# Side-chain edits at a nanobody interface with a MarR-type protein

The site poses a mixed chemical problem: nonpolar side chains lie among charged residues and exposed backbone groups, on a surface of helices and short loops. A binder has to cover the nonpolar parts while finding partners for the polar groups it buries. The target is an HTH marR-type domain-containing protein from Microbacteriaceae, and the binder is a 113-residue nanobody. All structures and outcomes here come from computation, not from experiment.

Target sequence: MDFFDALVRYETDLWNAAATDLTRETGLGLGTLQALRVIARHSPASRVNELSRDLGITIGAASKFVDRLERDGMASRTPHPEDRRSSLIALTPAGEQARKDGEDSLARTLSRLIGDADVTAATAVLRALQMRLTVSDQGITA

Starting nanobody: QVQLQESGGGLVQAGGSLRLSCAASGNPRLRRIMGWYRQAPGKEREFVAAITKSGSPNYADSVKGRFTISRDNAKNTVYLQMNSLKPEDTAVYYCASGFGMYWGQGTQVTVSS

The predicted pose of the binder on its target:
């Protein structure tokens, strides 16, 4: 129980601190920054499927997210050259600058709140625990 | 905070030109990316153009080749040069910053056929 309570408290507080700083410094929402980061990471072949998978949201929710990014001038869709039923997603110049500015803000907040603490072991534990959730949810033993 | 004031709207015949200006003040971190949006009666807000601090523009498909966004960082002013205007361009045009968090009061552009 202590591990669960500590993890939930820390994640909530860290997210809220980062979101507050990010909005104050850039005007950007933290959820929007994460979407911009996913699109950039999968460039030049980013699709709605990668956004859905990496953010842990449905395909429909990811598609609506991309629509909003287009409406705000941060991203654009183009037809996939080999599969016309799908689209490639790219950041616009405004979207690239938003991602860069947002990452710089996030880095400043993490440097302030984590400093030189060694989080390598904690990160490895969290990744291992996430993998166990996937195996348990499928009802199989890896 | 950011203050934004648009000017330069008006009535123009189709095929004509207008130049919109936006005077911006306030927190410079919130004015790094500037843009123009528009809203016609009964329609949702529509992205028109954005420009980065270094001057890199991007445009909505509906205005590419006809509109040009620019900025003068020394004057803290953003411009929208609108050429080859069509009746479909009729709208209230808003200057925006902070990814749409801050908006000006808007300036009316009316294009008659």
């Amino acid at each position: 129980m202590d591990f669960f309570d500590a993890l939930v408290r820390y994640e909530t507080d860290l997210w809220n601190a980062a979101a507050t700083d990010l909005t104050r410094e850039t005007g950007l929402g933290l959820g929007t920054l994460q979407a911009l980061r996913v699109i950039a990471r999968h460039s030049p072949a980013s699709r709605v499927n990668e956004l859905s998978r990496d953010l842990g949201i449905t395909i429909g929710a990811a598609s609506k997210f991309v629509d909003r990014l287009e409406r705000d001038g941060m991203a654009s869709r183009t037809p996939h050259p080999e599969d016309r039923r799908s689209s490639l997603i790219a950041l616009t110049p405004a979207g690239e600058q938003a991602r860069k500015d947002g990452e710089d803000s996030l880095a400043r907040t993490l440097s302030r709140l984590i400093g030189d603490a060694d989080v390598t072991a904690a990160t490895a534990v969290l990744r291992a625990l996430q993998m166990r959730l996937t195996v348990s949810d499928q009802g199989i033993t890896a | 905070q950011v203050q934004l004031q648009e000017s330069g709207g008006g009535l123009v015949q189709a095929g004509g030109s207008l130049r919109l200006s936006c005077a911006a003040s306030g927190n410079p971190r919130l004015r790094r990316i500037m843009g123009w949006y528009r809203q016609a009666p009964g329609k949702e807000r529509e992205f028109v153009a954005a420009i980065t601090k270094s001057g890199s523009p991007n445009y909505a498909d509906s205005v590419k080749g006809r509109f040009t966004i620019s900025r003068d960082n020394a004057k803290n002013t953003v411009y929208l040069q609108m050429n080859s205007l069509k009746p479909e361009d009729t709208a209230v045009y808003y200057c925006a910053s902070g990814f749409g968090m801050y908006w000006g009061q808007g300036t009316q552009v009316t294009v008659s056929s």

Numbering is sequential along each chain and follows no antibody scheme. CDR1, CDR2 and CDR3 are the nanobody's variable loops. Each mutant is made from, and compared with, the best design so far.

## 1. Pro57Thr/Phe99Tyr

The predicted effect of Pro57Thr/Phe99Tyr on binding is unfavorable. In CDR2, either residue at 57 only grazes target Pro93. In CDR3, Phe99 rests against target Gly27, Leu28, Met74 and Ala98. Tyr99 trades Gly27 for Thr26 and adds packing and a hydrogen bond with target Asp101, while binder Ile33 loses target Ala98. The contacts do not clearly explain the decline, and the starting design is retained.

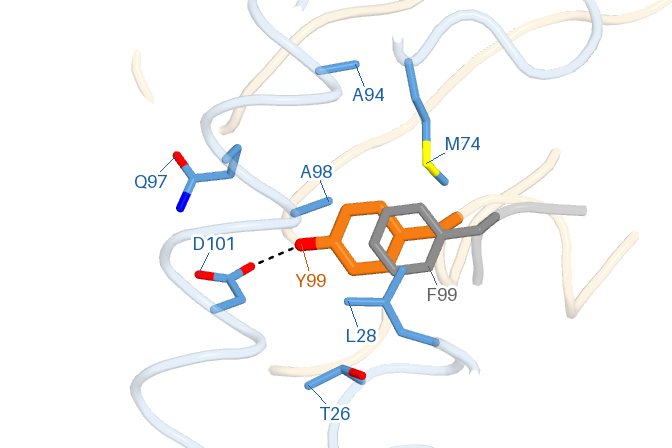
Phe99Tyr near target Leu28, Met74, Ala98 and Asp101, with the old side chain gray, the new one orange and target residues blue. Each close-up shows one of several predicted models, with close polar atoms joined by dashes; the description keeps to bonds found in a majority of the models.

## 2. Arg32Pro

The computed verdict on Arg32Pro is greatly reduced binding. Arg32, in CDR1, lies against target Asp101 and forms a salt bridge with it, whereas the mutant has no reliable bound pose. Proline cannot donate a hydrogen bond and restricts the backbone, and either property could be responsible. The edit is dropped.

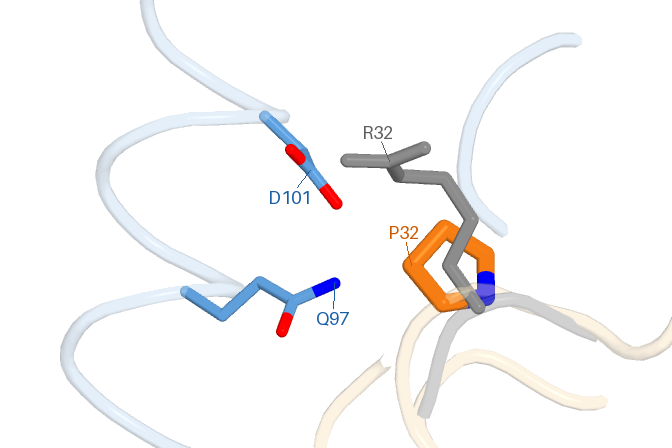
Arg32Pro, superimposed on the earlier pose, near target Gln97 and Asp101.

## 3. Leu30Lys/Arg32Tyr

The modelled effect of Leu30Lys/Arg32Tyr on binding is strongly negative. The mutant cannot be placed on the target with confidence. Lysine puts a charge where CDR1 Leu30 meets target Thr26, and tyrosine replaces the salt bridge to target Asp101 with a bulky ring. Their effects cannot be separated, and neither is kept.

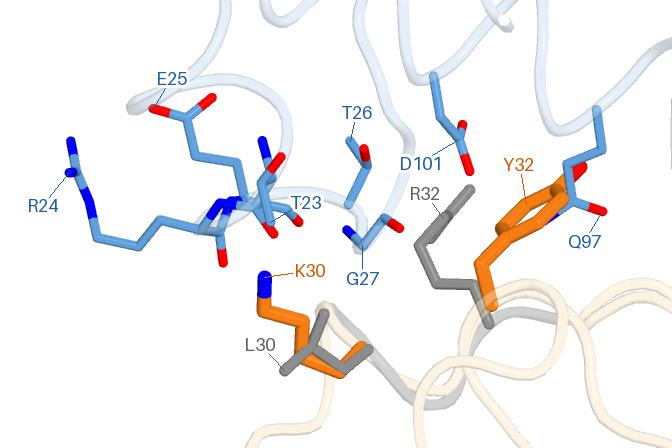
Leu30Lys/Arg32Tyr, superimposed on the earlier pose, near target Thr26 and Asp101.

## 4. Arg32Lys/Ile33Val

Against the best design so far, Arg32Lys/Ile33Val roughly ties on predicted affinity. Lys32 preserves the salt bridge to target Asp101 but not the packing. In CDR1, Ile33 covers Ala94, Gln97 and Ala98 on a target helix, and the shorter valine reaches only the first two. These conservative edits appear tolerated together, but the starting design stays.

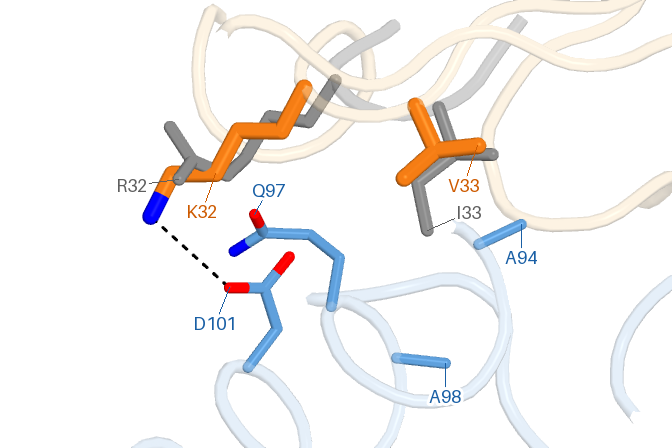
Arg32Lys/Ile33Val beside target Ala94, Gln97, Ala98 and Asp101.

## 5. Arg29Phe/Asn58Trp

Arg29Phe/Asn58Trp is a probable large impairment of binding. No dependable pose emerges, even though the CDR1 edit removes a positive charge near target Arg108. In CDR2, Asn58 hydrogen-bonds to the backbone of target Gly73 and Ala94 and sits against Thr92 and Pro93. Tryptophan may be too large for that niche, although Phe29 could also contribute. Both edits are discarded.

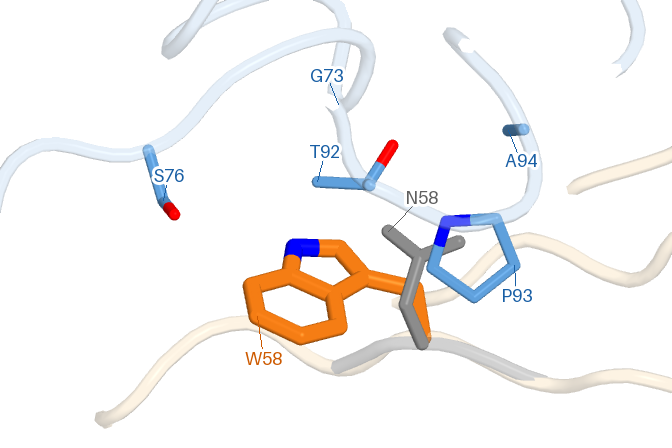
Asn58Trp among target Gly73, Thr92, Pro93 and Ala94.

## 6. Asn58Gln/Met101Leu

The predicted effect of Asn58Gln/Met101Leu is highly unfavorable. The bound arrangement is again uncertain. Glutamine extends the amide at 58 by one carbon, which could misalign it with the target backbone. Leucine introduces a branch where CDR3 Met101 lies on target Thr23 and Gly27. Neither edit can be singled out, and neither is kept.

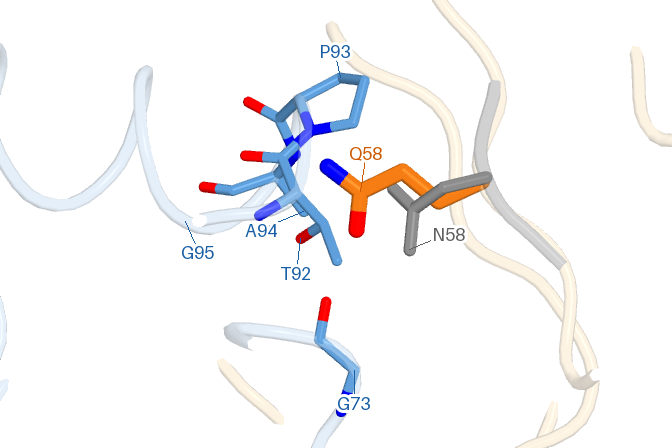
Asn58Gln, superimposed on the earlier pose, near target Gly73, Thr92, Pro93 and Ala94.

## 7. Arg32Ser/Met101Arg

The computed verdict on Arg32Ser/Met101Arg is improved binding. Ser32 replaces the salt bridge to target Asp101 with a hydrogen bond, so a positive charge at 32 appears dispensable. Binder Arg101 keeps methionine's contacts with target Thr23 and Gly27, plausibly through its long aliphatic stem. Binder Leu30 also gains contact with target Glu25. The credit belongs to the pair, and this mutant becomes the best design so far.

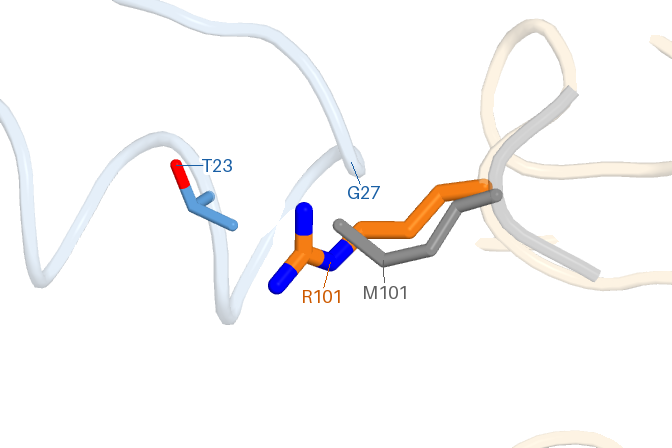
Met101Arg beside target Thr23 and Gly27.

## 8. Asn58Ile

The modelled effect of Asn58Ile on binding is strongly negative. Isoleucine touches target Gly73 and Thr92 but has no polar group to reproduce asparagine's backbone hydrogen bonds. Framework Tyr37 also loses its hydrogen bond to the backbone of target Asp72, and binder Thr52 loses contact with target Gln97. Nonpolar packing seems a poor substitute here, and Asn58 stays.

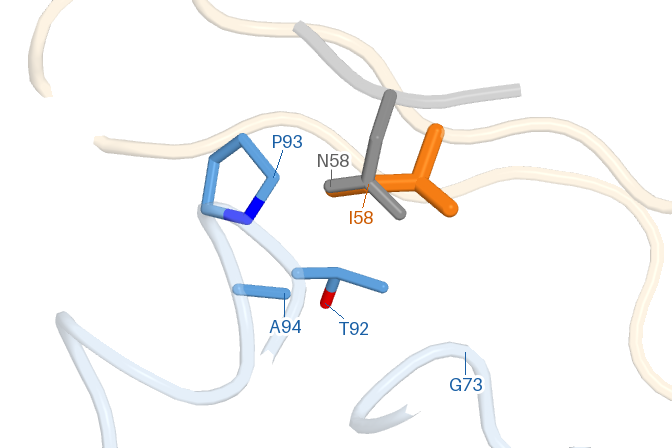
Asn58Ile among target Gly73, Thr92, Pro93 and Ala94.

## 9. Ile33Phe

Against the best design so far, Ile33Phe is about level on predicted affinity. Of isoleucine's target partners, the ring keeps Ala94 and gives up Gln97 and Ala98. Binder Phe99 picks up target Gln97, while Leu30 loses target Glu25. The extra bulk seems only to redistribute contacts, and it is not adopted.

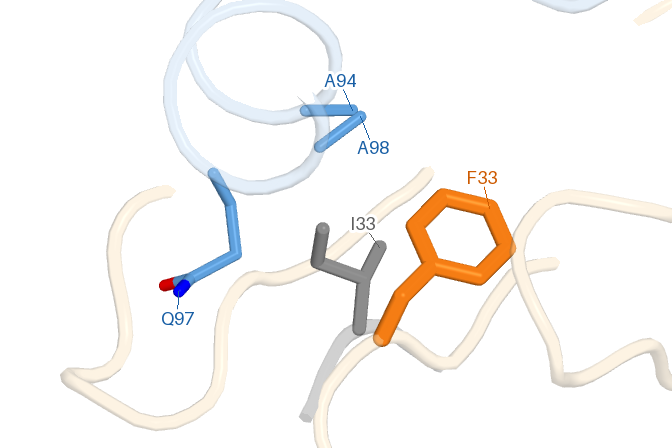
Ile33Phe facing target Ala94, Gln97 and Ala98.

## 10. Ile33Val

Ile33Val is a probable improvement in binding. Valine keeps target Ala94 and Gln97 and releases Ala98. Binder Phe99 gains target Thr26 and Gln97, while Leu30 and Thr52 lose target Glu25 and Gln97, respectively. The smaller residue may let the Phe99 ring settle better. The same edit brings no predicted gain alongside Lys32 in mutant 4, so its value seems to depend on context. Val33 is carried forward.

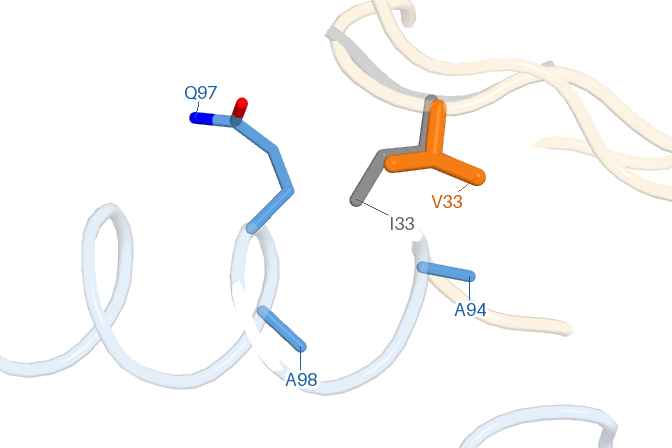
Ile33Val facing target Ala94, Gln97 and Ala98.

## 11. Asn58Gln

The predicted effect of Asn58Gln alone is highly unfavorable. Glutamine keeps the hydrogen bond to the backbone of target Gly73 and adds one to Thr92, but loses the Ala94 bond and the Pro93 contact. Since the amide group is the same, its reach probably matters as much as its polarity. Asn58 is retained.

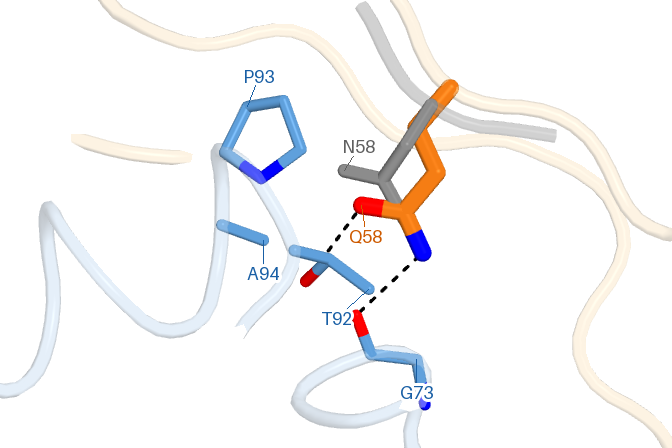
Asn58Gln among target Gly73, Thr92, Pro93 and Ala94.

## 12. Ala50Ile/Arg101Asn

The computed verdict on Ala50Ile/Arg101Asn is greatly reduced binding. No convincing complex is obtained. In CDR2, Ala50 just reaches target Ala94, and isoleucine might crowd that spot. Asparagine at 101 lacks the long chain that arginine lays on target Thr23 and Gly27. Either could matter, and both are dropped.

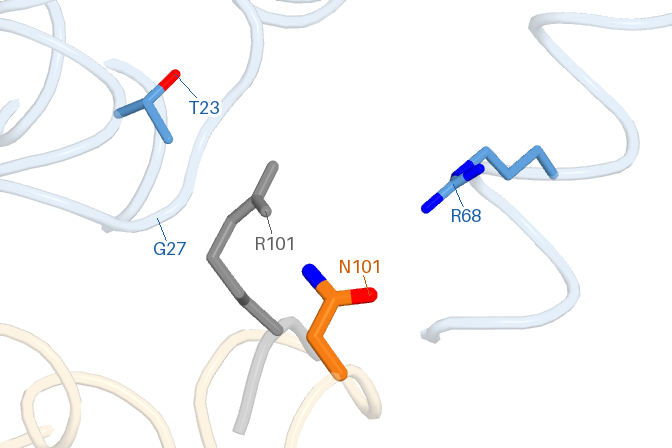
Arg101Asn near target Thr23, Gly27 and Arg68.

## 13. Phe99Pro

The modelled effect of Phe99Pro on binding is strongly negative. At this stage Phe99 contacts target Thr26, Leu28, Gln97, Ala98 and Asp101, bridging separate stretches of the chain. The proline mutant has no reliable pose, probably because it removes the aromatic ring and may also distort CDR3. Phe99 stays.

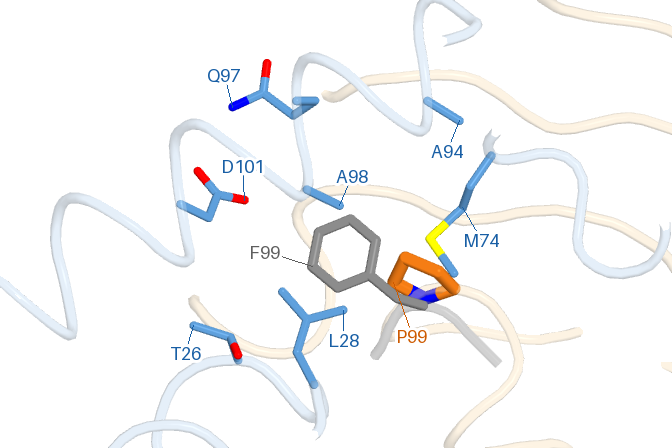
Phe99Pro near target Thr26, Leu28, Gln97, Ala98 and Asp101.

## 14. Ser32Asp/Asn58Ser

Against the best design so far, Ser32Asp/Asn58Ser loses heavily on predicted affinity. Asp32 presses a negative charge against target Asp101, where serine makes a hydrogen bond. Ser58 loses asparagine's backbone hydrogen bonds and only brushes target Thr92, Pro93 and Ala94. Repulsion and insufficient reach are both plausible causes, and neither edit is kept.

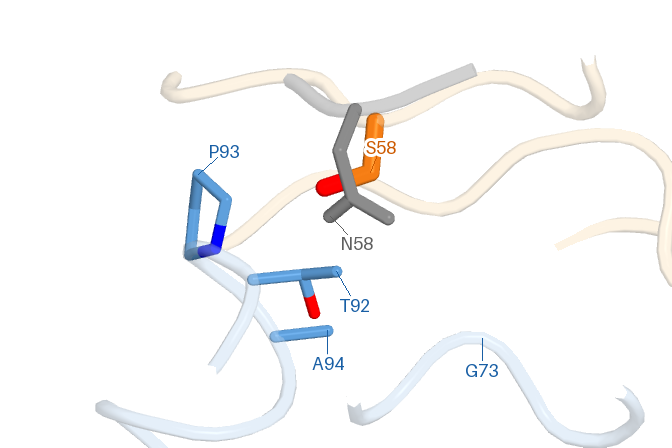
Asn58Ser among target Gly73, Thr92, Pro93 and Ala94.

## 15. Phe99Tyr/Gly100Leu

Phe99Tyr/Gly100Leu is a probable improvement in binding. Tyr99 lies against target Leu28, Met74 and Ala98, giving up Thr26 and Gln97, and hydrogen-bonds to target Asp101 and the Ala98 backbone. Next to it in CDR3, Leu100 meets target Asp72, where glycine has no persistent contact. Tyr99 also appears in mutant 1, which fares worse, so the gain cannot be assigned to tyrosine alone. Both edits are carried forward.

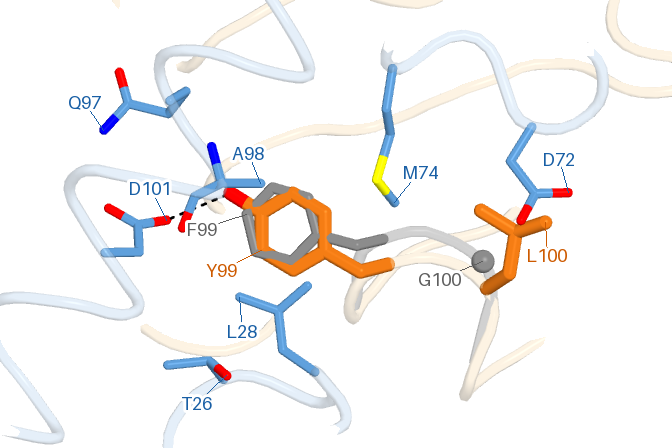
Phe99Tyr/Gly100Leu near target Leu28, Asp72, Met74, Ala98 and Asp101.

## 16. Ala50Ser/Leu100Gly

The predicted effect of Ala50Ser/Leu100Gly is highly unfavorable. The nanobody adopts a different pose, in which Ser50 grazes target Gln97 instead of Ala94 and Gly100 lacks leucine's contact with target Asp72. This is consistent with Leu100 helping to hold the orientation, but the edit at 50 prevents a clean test. Both edits are discarded.

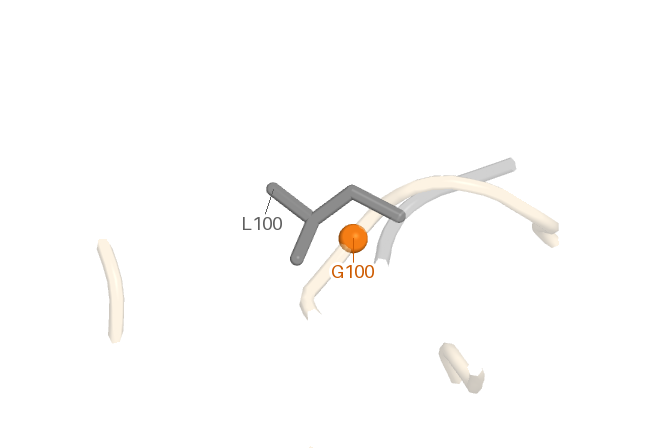
Leu100Gly, with the previous binder superimposed on the new pose and no target residue close enough to draw.

## 17. Leu30Phe/Tyr99Thr

The computed verdict on Leu30Phe/Tyr99Thr is greatly reduced binding. The mutant's placement is uncertain. Threonine retains a hydroxyl but is probably too short to reproduce tyrosine's packing and its hydrogen bonds to target Ala98 and Asp101. Phe30 adds bulk beside target Thr26 and may also contribute. Neither edit is kept.

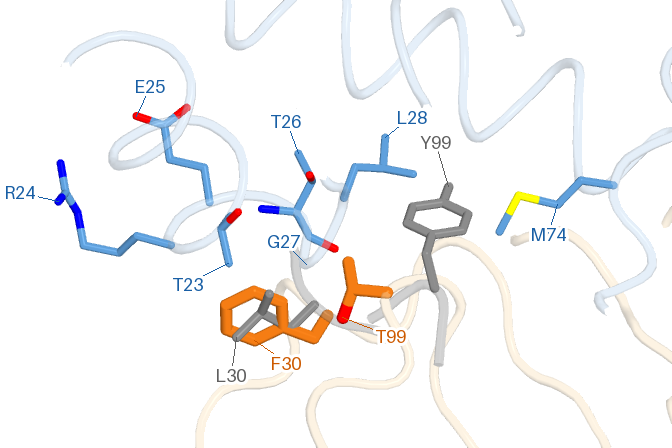
Leu30Phe/Tyr99Thr, superimposed on the earlier pose, near target Thr26, Leu28 and Met74.

## The resulting design

The best design overall is mutant 15, which carries Arg32Ser/Ile33Val/Phe99Tyr/Gly100Leu/Met101Arg. It is predicted to bind far better than the starting nanobody, and its interface is modelled with confidence.

Final nanobody: QVQLQESGGGLVQAGGSLRLSCAASGNPRLRSVMGWYRQAPGKEREFVAAITKSGSPNYADSVKGRFTISRDNAKNTVYLQMNSLKPEDTAVYYCASGYLRYWGQGTQVTVSS

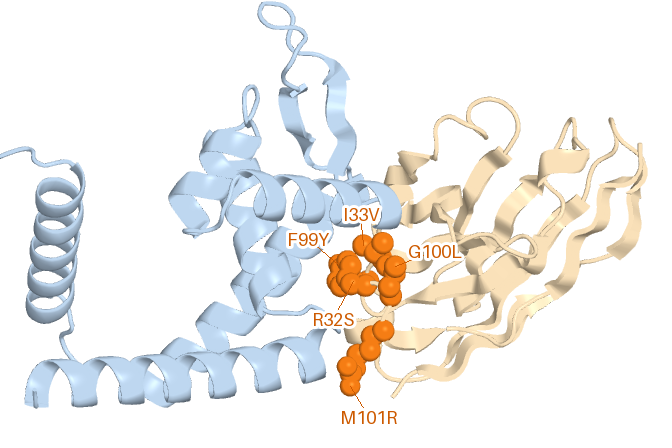
The final complex, with the target pale blue, the binder pale orange and side chains that differ from the start shown as orange spheres.

## What the target favors

The predictions favor asparagine at binder position 58, spanning the backbone of target Gly73 and Ala94, and an aromatic ring at 99, against target Leu28, Met74 and Ala98. Tyrosine there adds hydrogen bonds and does well in combination with Leu100. That leucine covers target Asp72 together with framework Tyr37 and Phe47, which are never varied.

Around this core, the predictions favor a hydrogen-bond donor such as serine at 32, facing target Asp101, and a compact valine at 33, against target Ala94 and Gln97. A long side chain at binder 101 appears to suit target Thr23 and Gly27, and Leu30 remains on target Thr26.

The clearest changes to avoid are proline at 32 or 99 and replacement of Asn58, since every substitute tried there accompanies a large predicted loss. A negative charge facing target Asp101, a short side chain at 99 or 101, and changes to Leu30 or Ala50 also look unfavorable, although that evidence comes from paired edits.